Side-chain replacements in a nanobody against an amidohydrolase family protein

The target is an amidohydrolase family protein from Dethiosulfatibacter aminovorans, possibly a single domain of it: MDASIIFINGNIVTMDNGMIAEALAVENERILYVGDNSQAMKYLSVDTCVVNLKGKTITPVYNRTNPLGFIDDILREAAESNKDNRIYELLESMTLKASRDKKTGMIREGYLADIVVLDSNPLVLSFEMLESINLESVYIDGSLVYEATKREI

The starting binder is a nanobody, numbered sequentially along its chain: QVQLQESGGGLVQAGGSLRLSCAVSGSSFSDLDMDWYRQAPGKQRELVASLFSSGKANYADSVKGRFTITRDNAKNTVYLQMNSLKPEDTAVYYCHADEGTIVRRADDFGYWGQGTQVTVSS

The predicted pose of the binder on its target:
């Protein structure tokens, strides 16, 4: 079993029973492994792309039709619910809605590799700080569909 | 080919400061993500600080508030300012560069300097 892409040294917010992992391996369109760096790297092959996250955060994509809307989705979830909700509780609510198909909305082995790479961890920020987070990349079905420009920072 | 040369290491008393420099040649410096790693004797190499080409920085928890990573694109140089040094900061410090977090071949783990020793005495 060889990964097509391996992400390491990250904060992988799986939304799967509260698990926070450091690494994620993808085989084509599906999540192959989620866990620690050393185990993920066992799926390395000559064709594998390795992404060193350097402490960046990965979350699931919650809306495949608008995957760039991660922050807006949190804000909308907050507006539709009690404003006292913590960010993790908002993500849990979004996860419940998204994961009904048992294929998306979580980072879990066998699920579609629909992920967002963020430059900051939303779970350690105040709600007011959410708009300071930059989406750096988005993958759908294990394929890169968005990459932020490196200019103008 | 990118080449990295560290300087600025040395012996310093606890509570003191050092600034490490890493001169970069052979590529488009502004497109590189720049990192500092360290390795203490008998331990695994660990990431200390990253400065992405976007300008955003990340730090290991053990150094947050004490270390600052910066770059000078005109001099093709990245710096690590280390303040309030502790004996546990004693390590060889390595400059590292890569072309970002976006898709790399498995055998392309970026570019490494040779390292500079930092020793913090009590």
């Amino acid at each position: 079993m060889d990964a097509s892409i391996i992400f390491i040294n990250g904060n992988i917010v799986t939304m799967d029973n509260g698990m926070i992992a450091e690494a994620l391996a993808v085989e084509n369109e599906r999540i192959l492994y989620v866990g620690d760096n050393s185990q993920a790297m066992k799926y390395l092959s000559v064709d594998t792309c390795v992404v060193n996250l350097k402490g960046k955060t990965i979350t699931p994509v919650y809306n495949r039709t608008n995957p760039l809307g991660f922050i807006d989705d949190i804000l909308r979830e907050a507006a539709e619910s009690n404003k006292d909700n913590r960010i993790y509780e908002l993500l849990e609510s979004m996860t419940l809605k998204a994961s009904r198909d048992k294929k998306t909305g979580m980072i879990r082995e066998g699920y579609l590799a629909d992920i967002v790479v963020l430059d900051s961890n939303p779970l350690v920020l105040s709600f007011e700080m959410l708009e300071s987070i930059n989406l750096e990349s988005v993958y759908i079905d294990g394929s890169l569909v968005y990459e932020a420009t490196k200019r103008e920072i | 080919q990118v080449q990295l040369q560290e300087s600025g290491g040395g012996l310093v008393q606890a509570g003191g400061s050092l600034r490490l420099s890493c001169a970069v040649s052979g590529s488009s410096f502004s497109d590189l993500d720049m990192d500092w790693y360290r390795q203490a004797p008998g331990k695994q190499r660990e990431l200390v600080a990253s400065l992405f080409s976007s300008g955003k920085a990340n730090y290991a928890d053990s150094v947050k508030g004490r270390f600052t990573i910066t770059r000078d694109n005109a001099k093709n140089t990245v710096y690590l300012q280390m303040n309030s040094l502790k004996p546990e900061d004693t390590a060889v410090y390595y400059c590292h560069a890569d072309e970002g977090t976006i898709v790399r071949r498995a055998d392309d783990f970026g570019y490494w300097g040779q390292g500079t020793q930092v020793t913090v005495s009590s």

All structures and outcomes here come from computed predictions, and no affinity has been measured.

Trial 1. Replacing I with G at position 102, in CDR3, weakens predicted affinity for the target. The isoleucine packs against E147 on a target strand, whereas the glycine variant cannot be placed with confidence. Glycine removes that packing surface and makes the loop more flexible, and either could be costly. The starting design is kept.

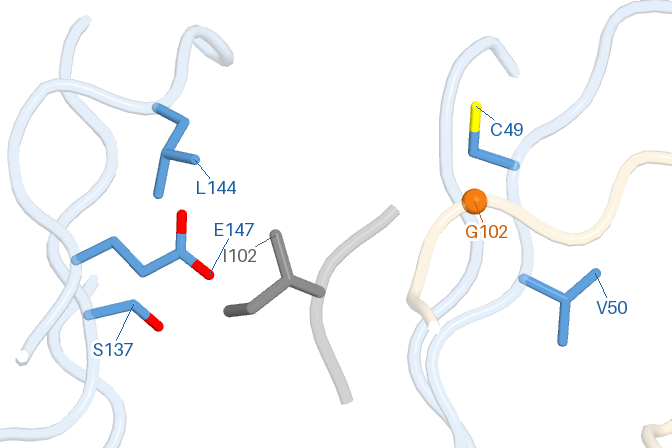
I to G at position 102, superposed on the earlier pose near target S137, L144 and E147, with the old side chain gray, the new residue orange and the target blue. Throughout, dashed lines are the polar contacts of just the one model drawn; the description keeps to bonds found in a majority of the models.

Trial 2. The consequence of S to V at position 54 (CDR2) and F to L at position 109 (CDR3) is strengthened binding in the model. Serine only grazes target K150, while valine packs against it, plausibly suiting the lysine's hydrocarbon stem. Leucine rests on target V50, as phenylalanine does. Binder D31 gains a backbone hydrogen bond to K150, and binder K56 trades its salt bridge with target D119 for a hydrogen bond to that residue's backbone. Neither replacement can be credited alone, and both are carried forward.

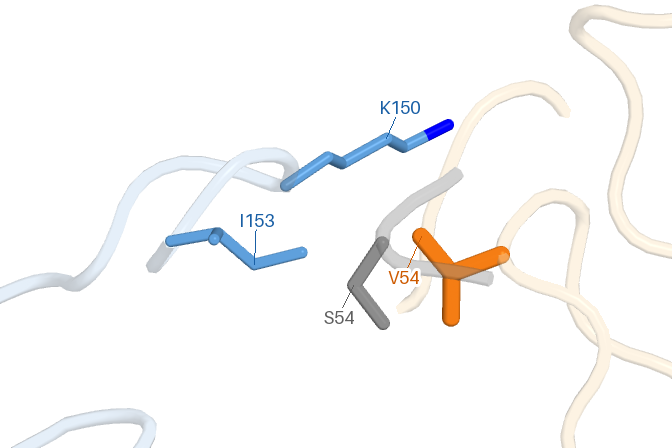
S to V at position 54, with target K150 and I153.

Trial 3. The variant with S to L at position 50, in CDR2, is predicted to be a greatly impaired binder. The small serine lies against target K54, which binder D35 and D98 hold by salt bridges. With leucine no reliable pose emerges, suggesting too little room beside the lysine. The replacement is dropped.

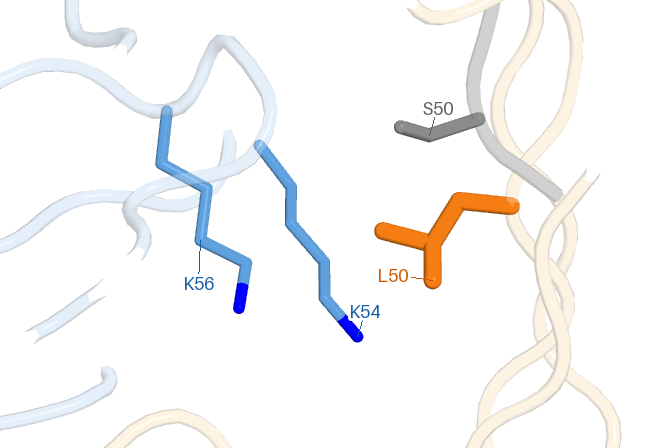
S to L at position 50, with target K54 and K56.

Trial 4. With D to H at position 31, in CDR1, predicted affinity stays about where it is. The backbone hydrogen bond to target K150 gives way to a glancing contact with R151, while binder N58 gains packing on target G55. These small changes may offset each other, and the best design so far keeps its aspartate.

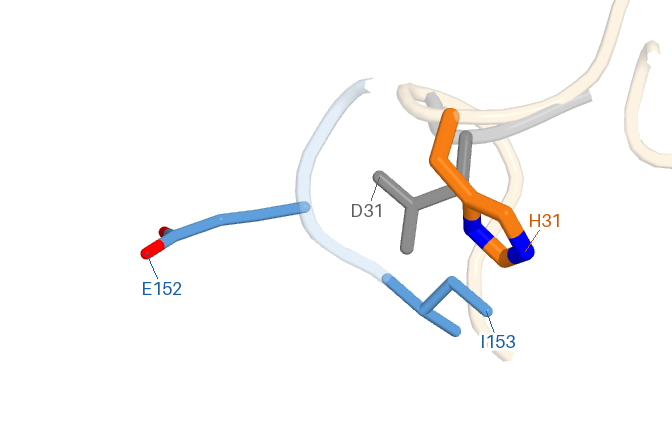
D to H at position 31, with target E152 and I153.

Trial 5. Replacing D with P at position 33 (CDR1) and I with L at position 102 sharply weakens predicted affinity. Beforehand, the aspartate sits at the fringe of target K54 and K150 and the isoleucine packs on E147; afterwards, the binding arrangement is uncertain. Proline could distort CDR1, or leucine's different branching could fit poorly. Neither is retained.

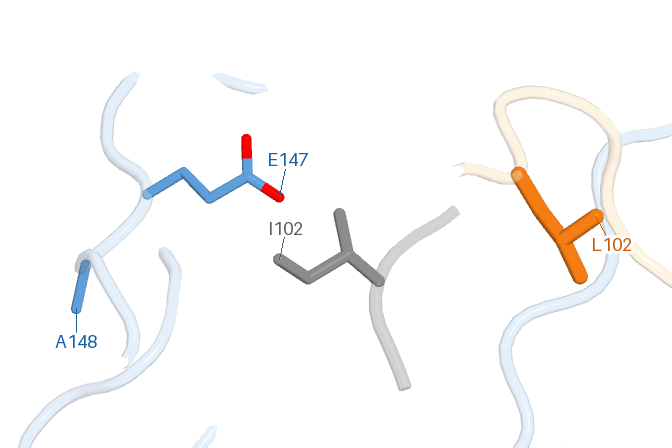
I to L at position 102, superposed on the earlier pose, with target E147 and A148.

Trial 6. The consequence of F to L at position 52 (CDR2) and R to K at position 104 (CDR3) is greatly weakened binding in the model. The phenylalanine lies against target K54 and K56, and the arginine pairs backbone to backbone with target V50. The variant has no dependable pose. Lysine could in principle keep a backbone bond, so the lost aromatic ring is a plausible cause, though unproven. Both are discarded.

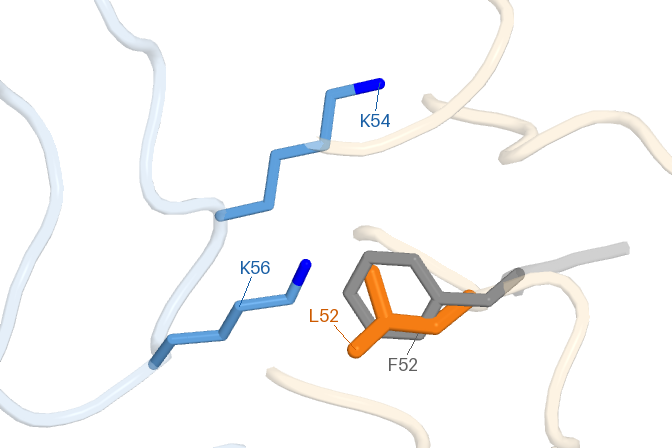
F to L at position 52, with target K54 and K56.

Trial 7. The variant with D to I at position 31 and E to R at position 99 (CDR3) is predicted to be an impaired binder. Both original residues make backbone hydrogen bonds to target K150. Isoleucine merely brushes target E152, and arginine finds no lasting partner. Removing two acids and adding a base may also be unfavorable near a lysine. The pair is rejected.

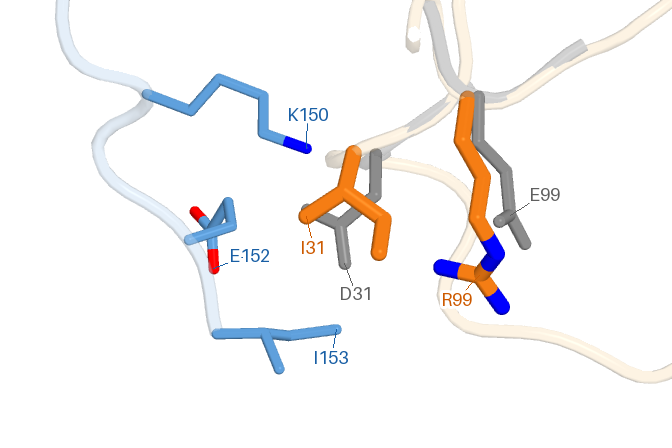
D to I at position 31 and E to R at position 99, with target K150, E152 and I153.

Trial 8. With E to I at position 99 and I to F at position 102, predicted affinity falls steeply. The original residues engage target K150 and E147, respectively, but the variant cannot be docked convincingly. The lost acid or the bulkier ring could be responsible. The best design so far is unchanged.

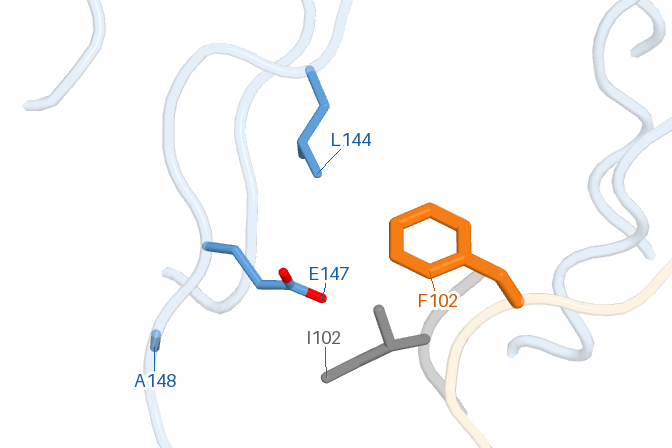
I to F at position 102, superposed on the earlier pose, with target L144, E147 and A148.

Trial 9. Replacing T with S at position 101 and V with P at position 103, both in CDR3, improves predicted affinity. The pose shifts. Where threonine has no consistent contact, serine packs on target V117, hydrogen-bonds to E136 and makes a backbone hydrogen bond to Y139. Proline keeps valine's contacts with target C49 and V51 and adds I5 and Y139, filling out a largely hydrophobic patch. Binder D33 now forms salt bridges with target K54 and K56, although binder S50 leaves K54 and binder K56 loses its bond to the backbone of target D119. A slimmer side chain and a stiffer loop may together seat CDR3 more closely. Both replacements are carried forward.

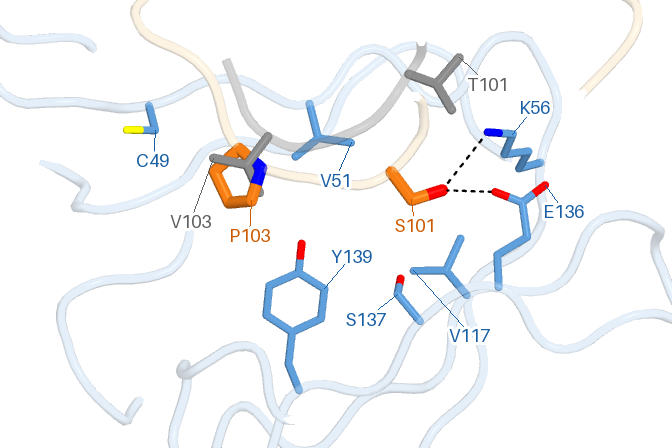
V to P at position 103 and T to S at position 101, with target C49, V51, V117, E136 and Y139.

Trial 10. The consequence of G to E at position 100 (CDR3) and I to Q at position 102 is weakened binding in the model. Glycine lies just within reach of target V51, N52 and K56, but glutamate holds no stable contact. Isoleucine's packing on target L144 and E147 gives way to glutamine's on V51, with a hydrogen bond to the N52 backbone. Binder L47 and S50 gain packing, but binder D33 loses both salt bridges, which may outweigh the gains. Neither replacement is kept.

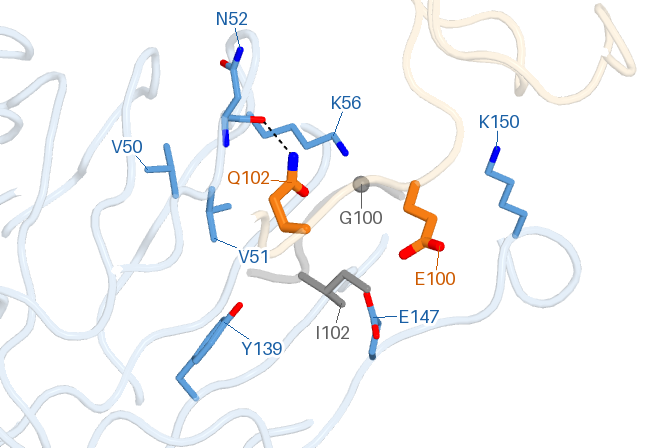
I to Q at position 102 and G to E at position 100, with target V51, N52, K56 and E147.

Trial 11. The variant with G to K at position 100 is predicted to be a greatly impaired binder. Lysine gives up glycine's light contacts and establishes none of its own. The pose moves, binder S50 returns to target K54, and binder D33 again loses its salt bridges. Since variants with either charge here show this loss, the loop probably needs glycine's small size or backbone freedom. Glycine stays.

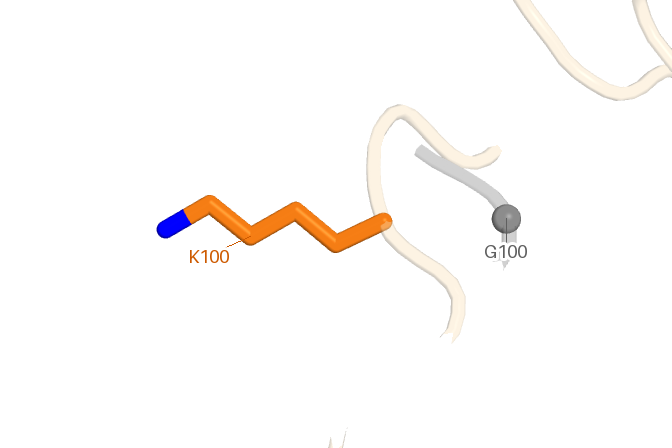
G to K at position 100, with the old binder superposed on the new pose and no target residue near enough to draw.

Trial 12. With F to Y at position 52 and P to V at position 103, predicted affinity falls sharply. Phenylalanine packs on target K56 and D119, and proline on the patch around V51; the variant yields no trustworthy pose. Valine is tolerated in the earlier designs, so either tyrosine's hydroxyl fits poorly or the remodelled loop now depends on proline. Both replacements are dropped.

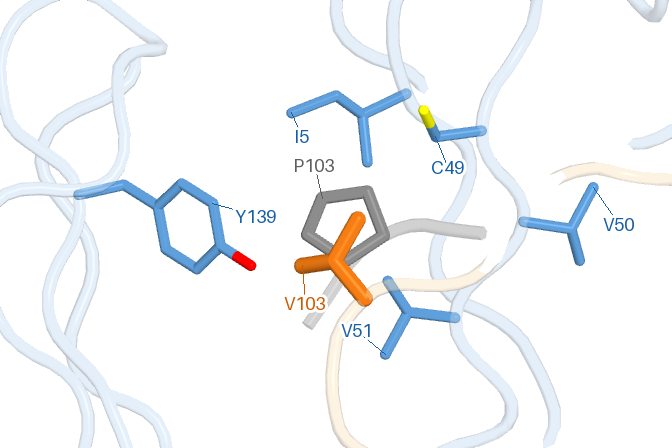
P to V at position 103, with target I5, C49, V51 and Y139.

Trial 13. Replacing D with E at position 98 and A with Y at position 106, both in CDR3, leaves predicted affinity essentially as it is. Glutamate preserves the salt bridge to target K54, suggesting some tolerance in the acid's length. Tyrosine extends alanine's contact with target L44 to M41 and V50, but the pair brings no net benefit and is not adopted.

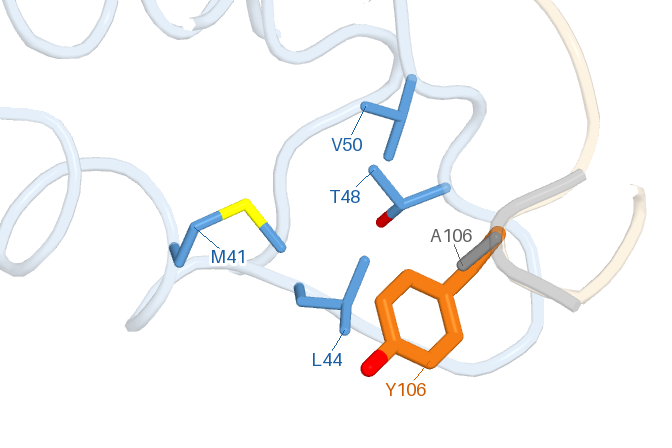
A to Y at position 106, with target M41, L44, T48 and V50.

Trial 14. The consequence of S to H at position 53 (CDR2) and P to F at position 103 is greatly weakened binding in the model. Histidine loses serine's faint contact with target T149. Phenylalanine keeps target C49 and Y139 and reaches L144, but gives up I5 and V51. The pose shifts, binder D33 loses its salt bridges, and binder R104 approaches the like-charged target K54. The ring may be too large for the patch, though histidine could contribute. Neither is retained.

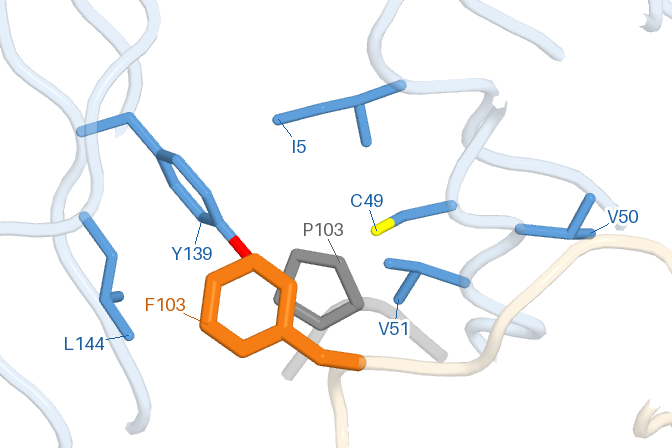
P to F at position 103, with target I5, C49, V51, Y139 and L144.

Trial 15. The variant with D to M at position 98 and I to E at position 102 is predicted to be a greatly impaired binder. Its pose is unresolved. Methionine cannot replace the salt bridge to target K54, and glutamate puts a negative charge where isoleucine packs on target L144 and the acidic E147. Either could explain the loss, and both are discarded.

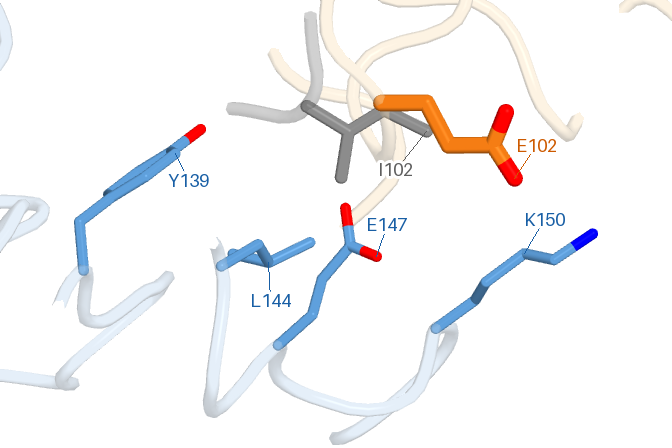
I to E at position 102, with target Y139, L144, E147 and K150.

Trial 16. With V to H at position 54, predicted affinity stays roughly level. In the current pose valine packs on target D119, N134 and E136; histidine keeps D119 and hydrogen-bonds to E136. Binder S101 gains contacts with target N52 and K56, while binder D33 loses target K54 and binder F52 loses D119. The exchange appears even, and valine stays.

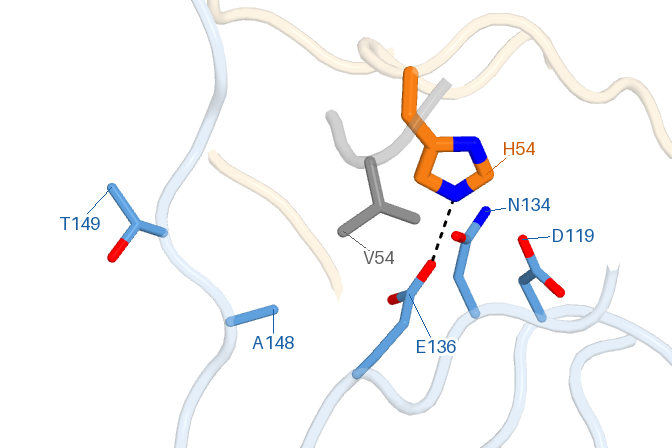
V to H at position 54, with target D119, N134 and E136.

Trial 17. Replacing D with E at position 33 and D with W at position 98 severely weakens predicted affinity. Both aspartates form salt bridges with target K54, and D33 also pairs with target K56. No credible pose remains. Tryptophan adds bulk and removes a charge, while the longer glutamate might worsen D33's existing proximity to the acidic target E136. The pair is rejected.

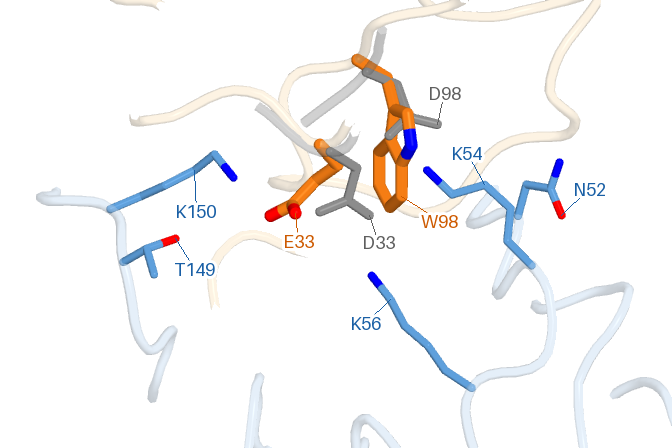
D to E at position 33 and D to W at position 98, superposed on the earlier pose, with target N52, K54, K56, T149 and K150.

Trial 18. The consequence of D to H at position 31 is now greatly strengthened binding in the model. Aspartate only skims target K150, whereas histidine packs along the loop residues T149, K150 and R151, and binder S53 gains packing on T149. The same replacement is neutral in trial 4, so the pose adopted in trial 9 probably brings this loop within the ring's reach. Histidine is carried forward.

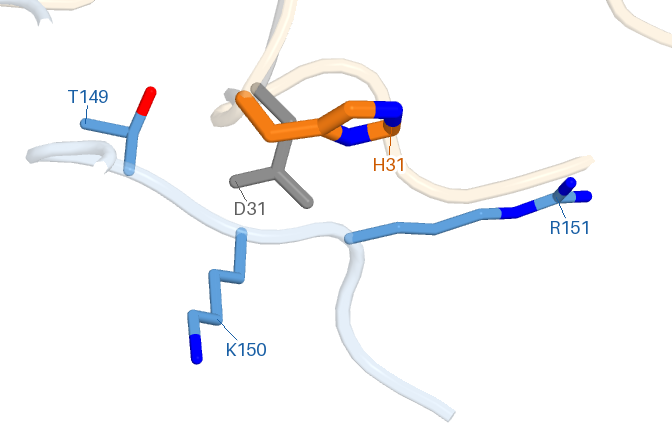
D to H at position 31, with target T149, K150 and R151.

The best design overall carries H31, V54, S101, P103 and L109. It has a confidently modelled interface and is predicted to bind far better than the start: QVQLQESGGGLVQAGGSLRLSCAVSGSSFSHLDMDWYRQAPGKQRELVASLFSVGKANYADSVKGRFTITRDNAKNTVYLQMNSLKPEDTAVYYCHADEGSIPRRADDLGYWGQGTQVTVSS

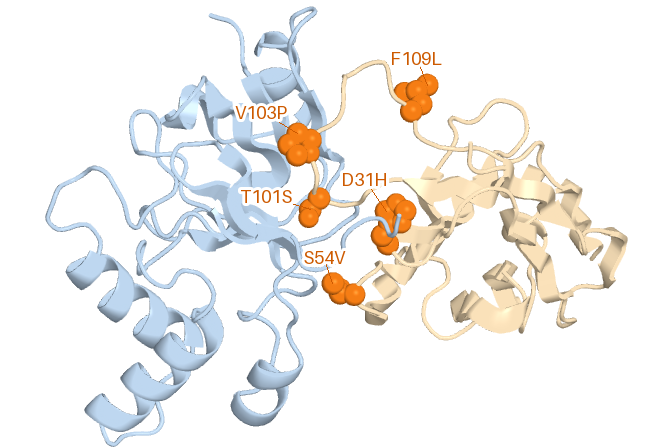
The final complex, with the target pale blue, the binder pale orange and side chains that differ from the start as orange spheres.

The predictions favor a binder that surrounds target K54 with acids at positions 33, 35 and 98, the first also reaching target K56. Beside these lysines they favor a small residue at 50 and phenylalanine at 52, with binder K56 pairing with target D119. In CDR3 they favor glycine at 100, serine at 101 toward target E136 and S137, isoleucine at 102 against L144 and E147, and proline at 103 on the I5, C49, V51 and Y139 patch, while the backbone at 104 pairs with target V50. With that loop seated, histidine at 31 suits target T149 to R151, and position 54 accepts valine or histidine.

The clearest replacements to avoid, each modelled alone, are leucine at 50, lysine at 100 and glycine at 102. Losing the acid at 98, altering F52 and enlarging P103 also look unfavorable, although that evidence comes only from paired replacements.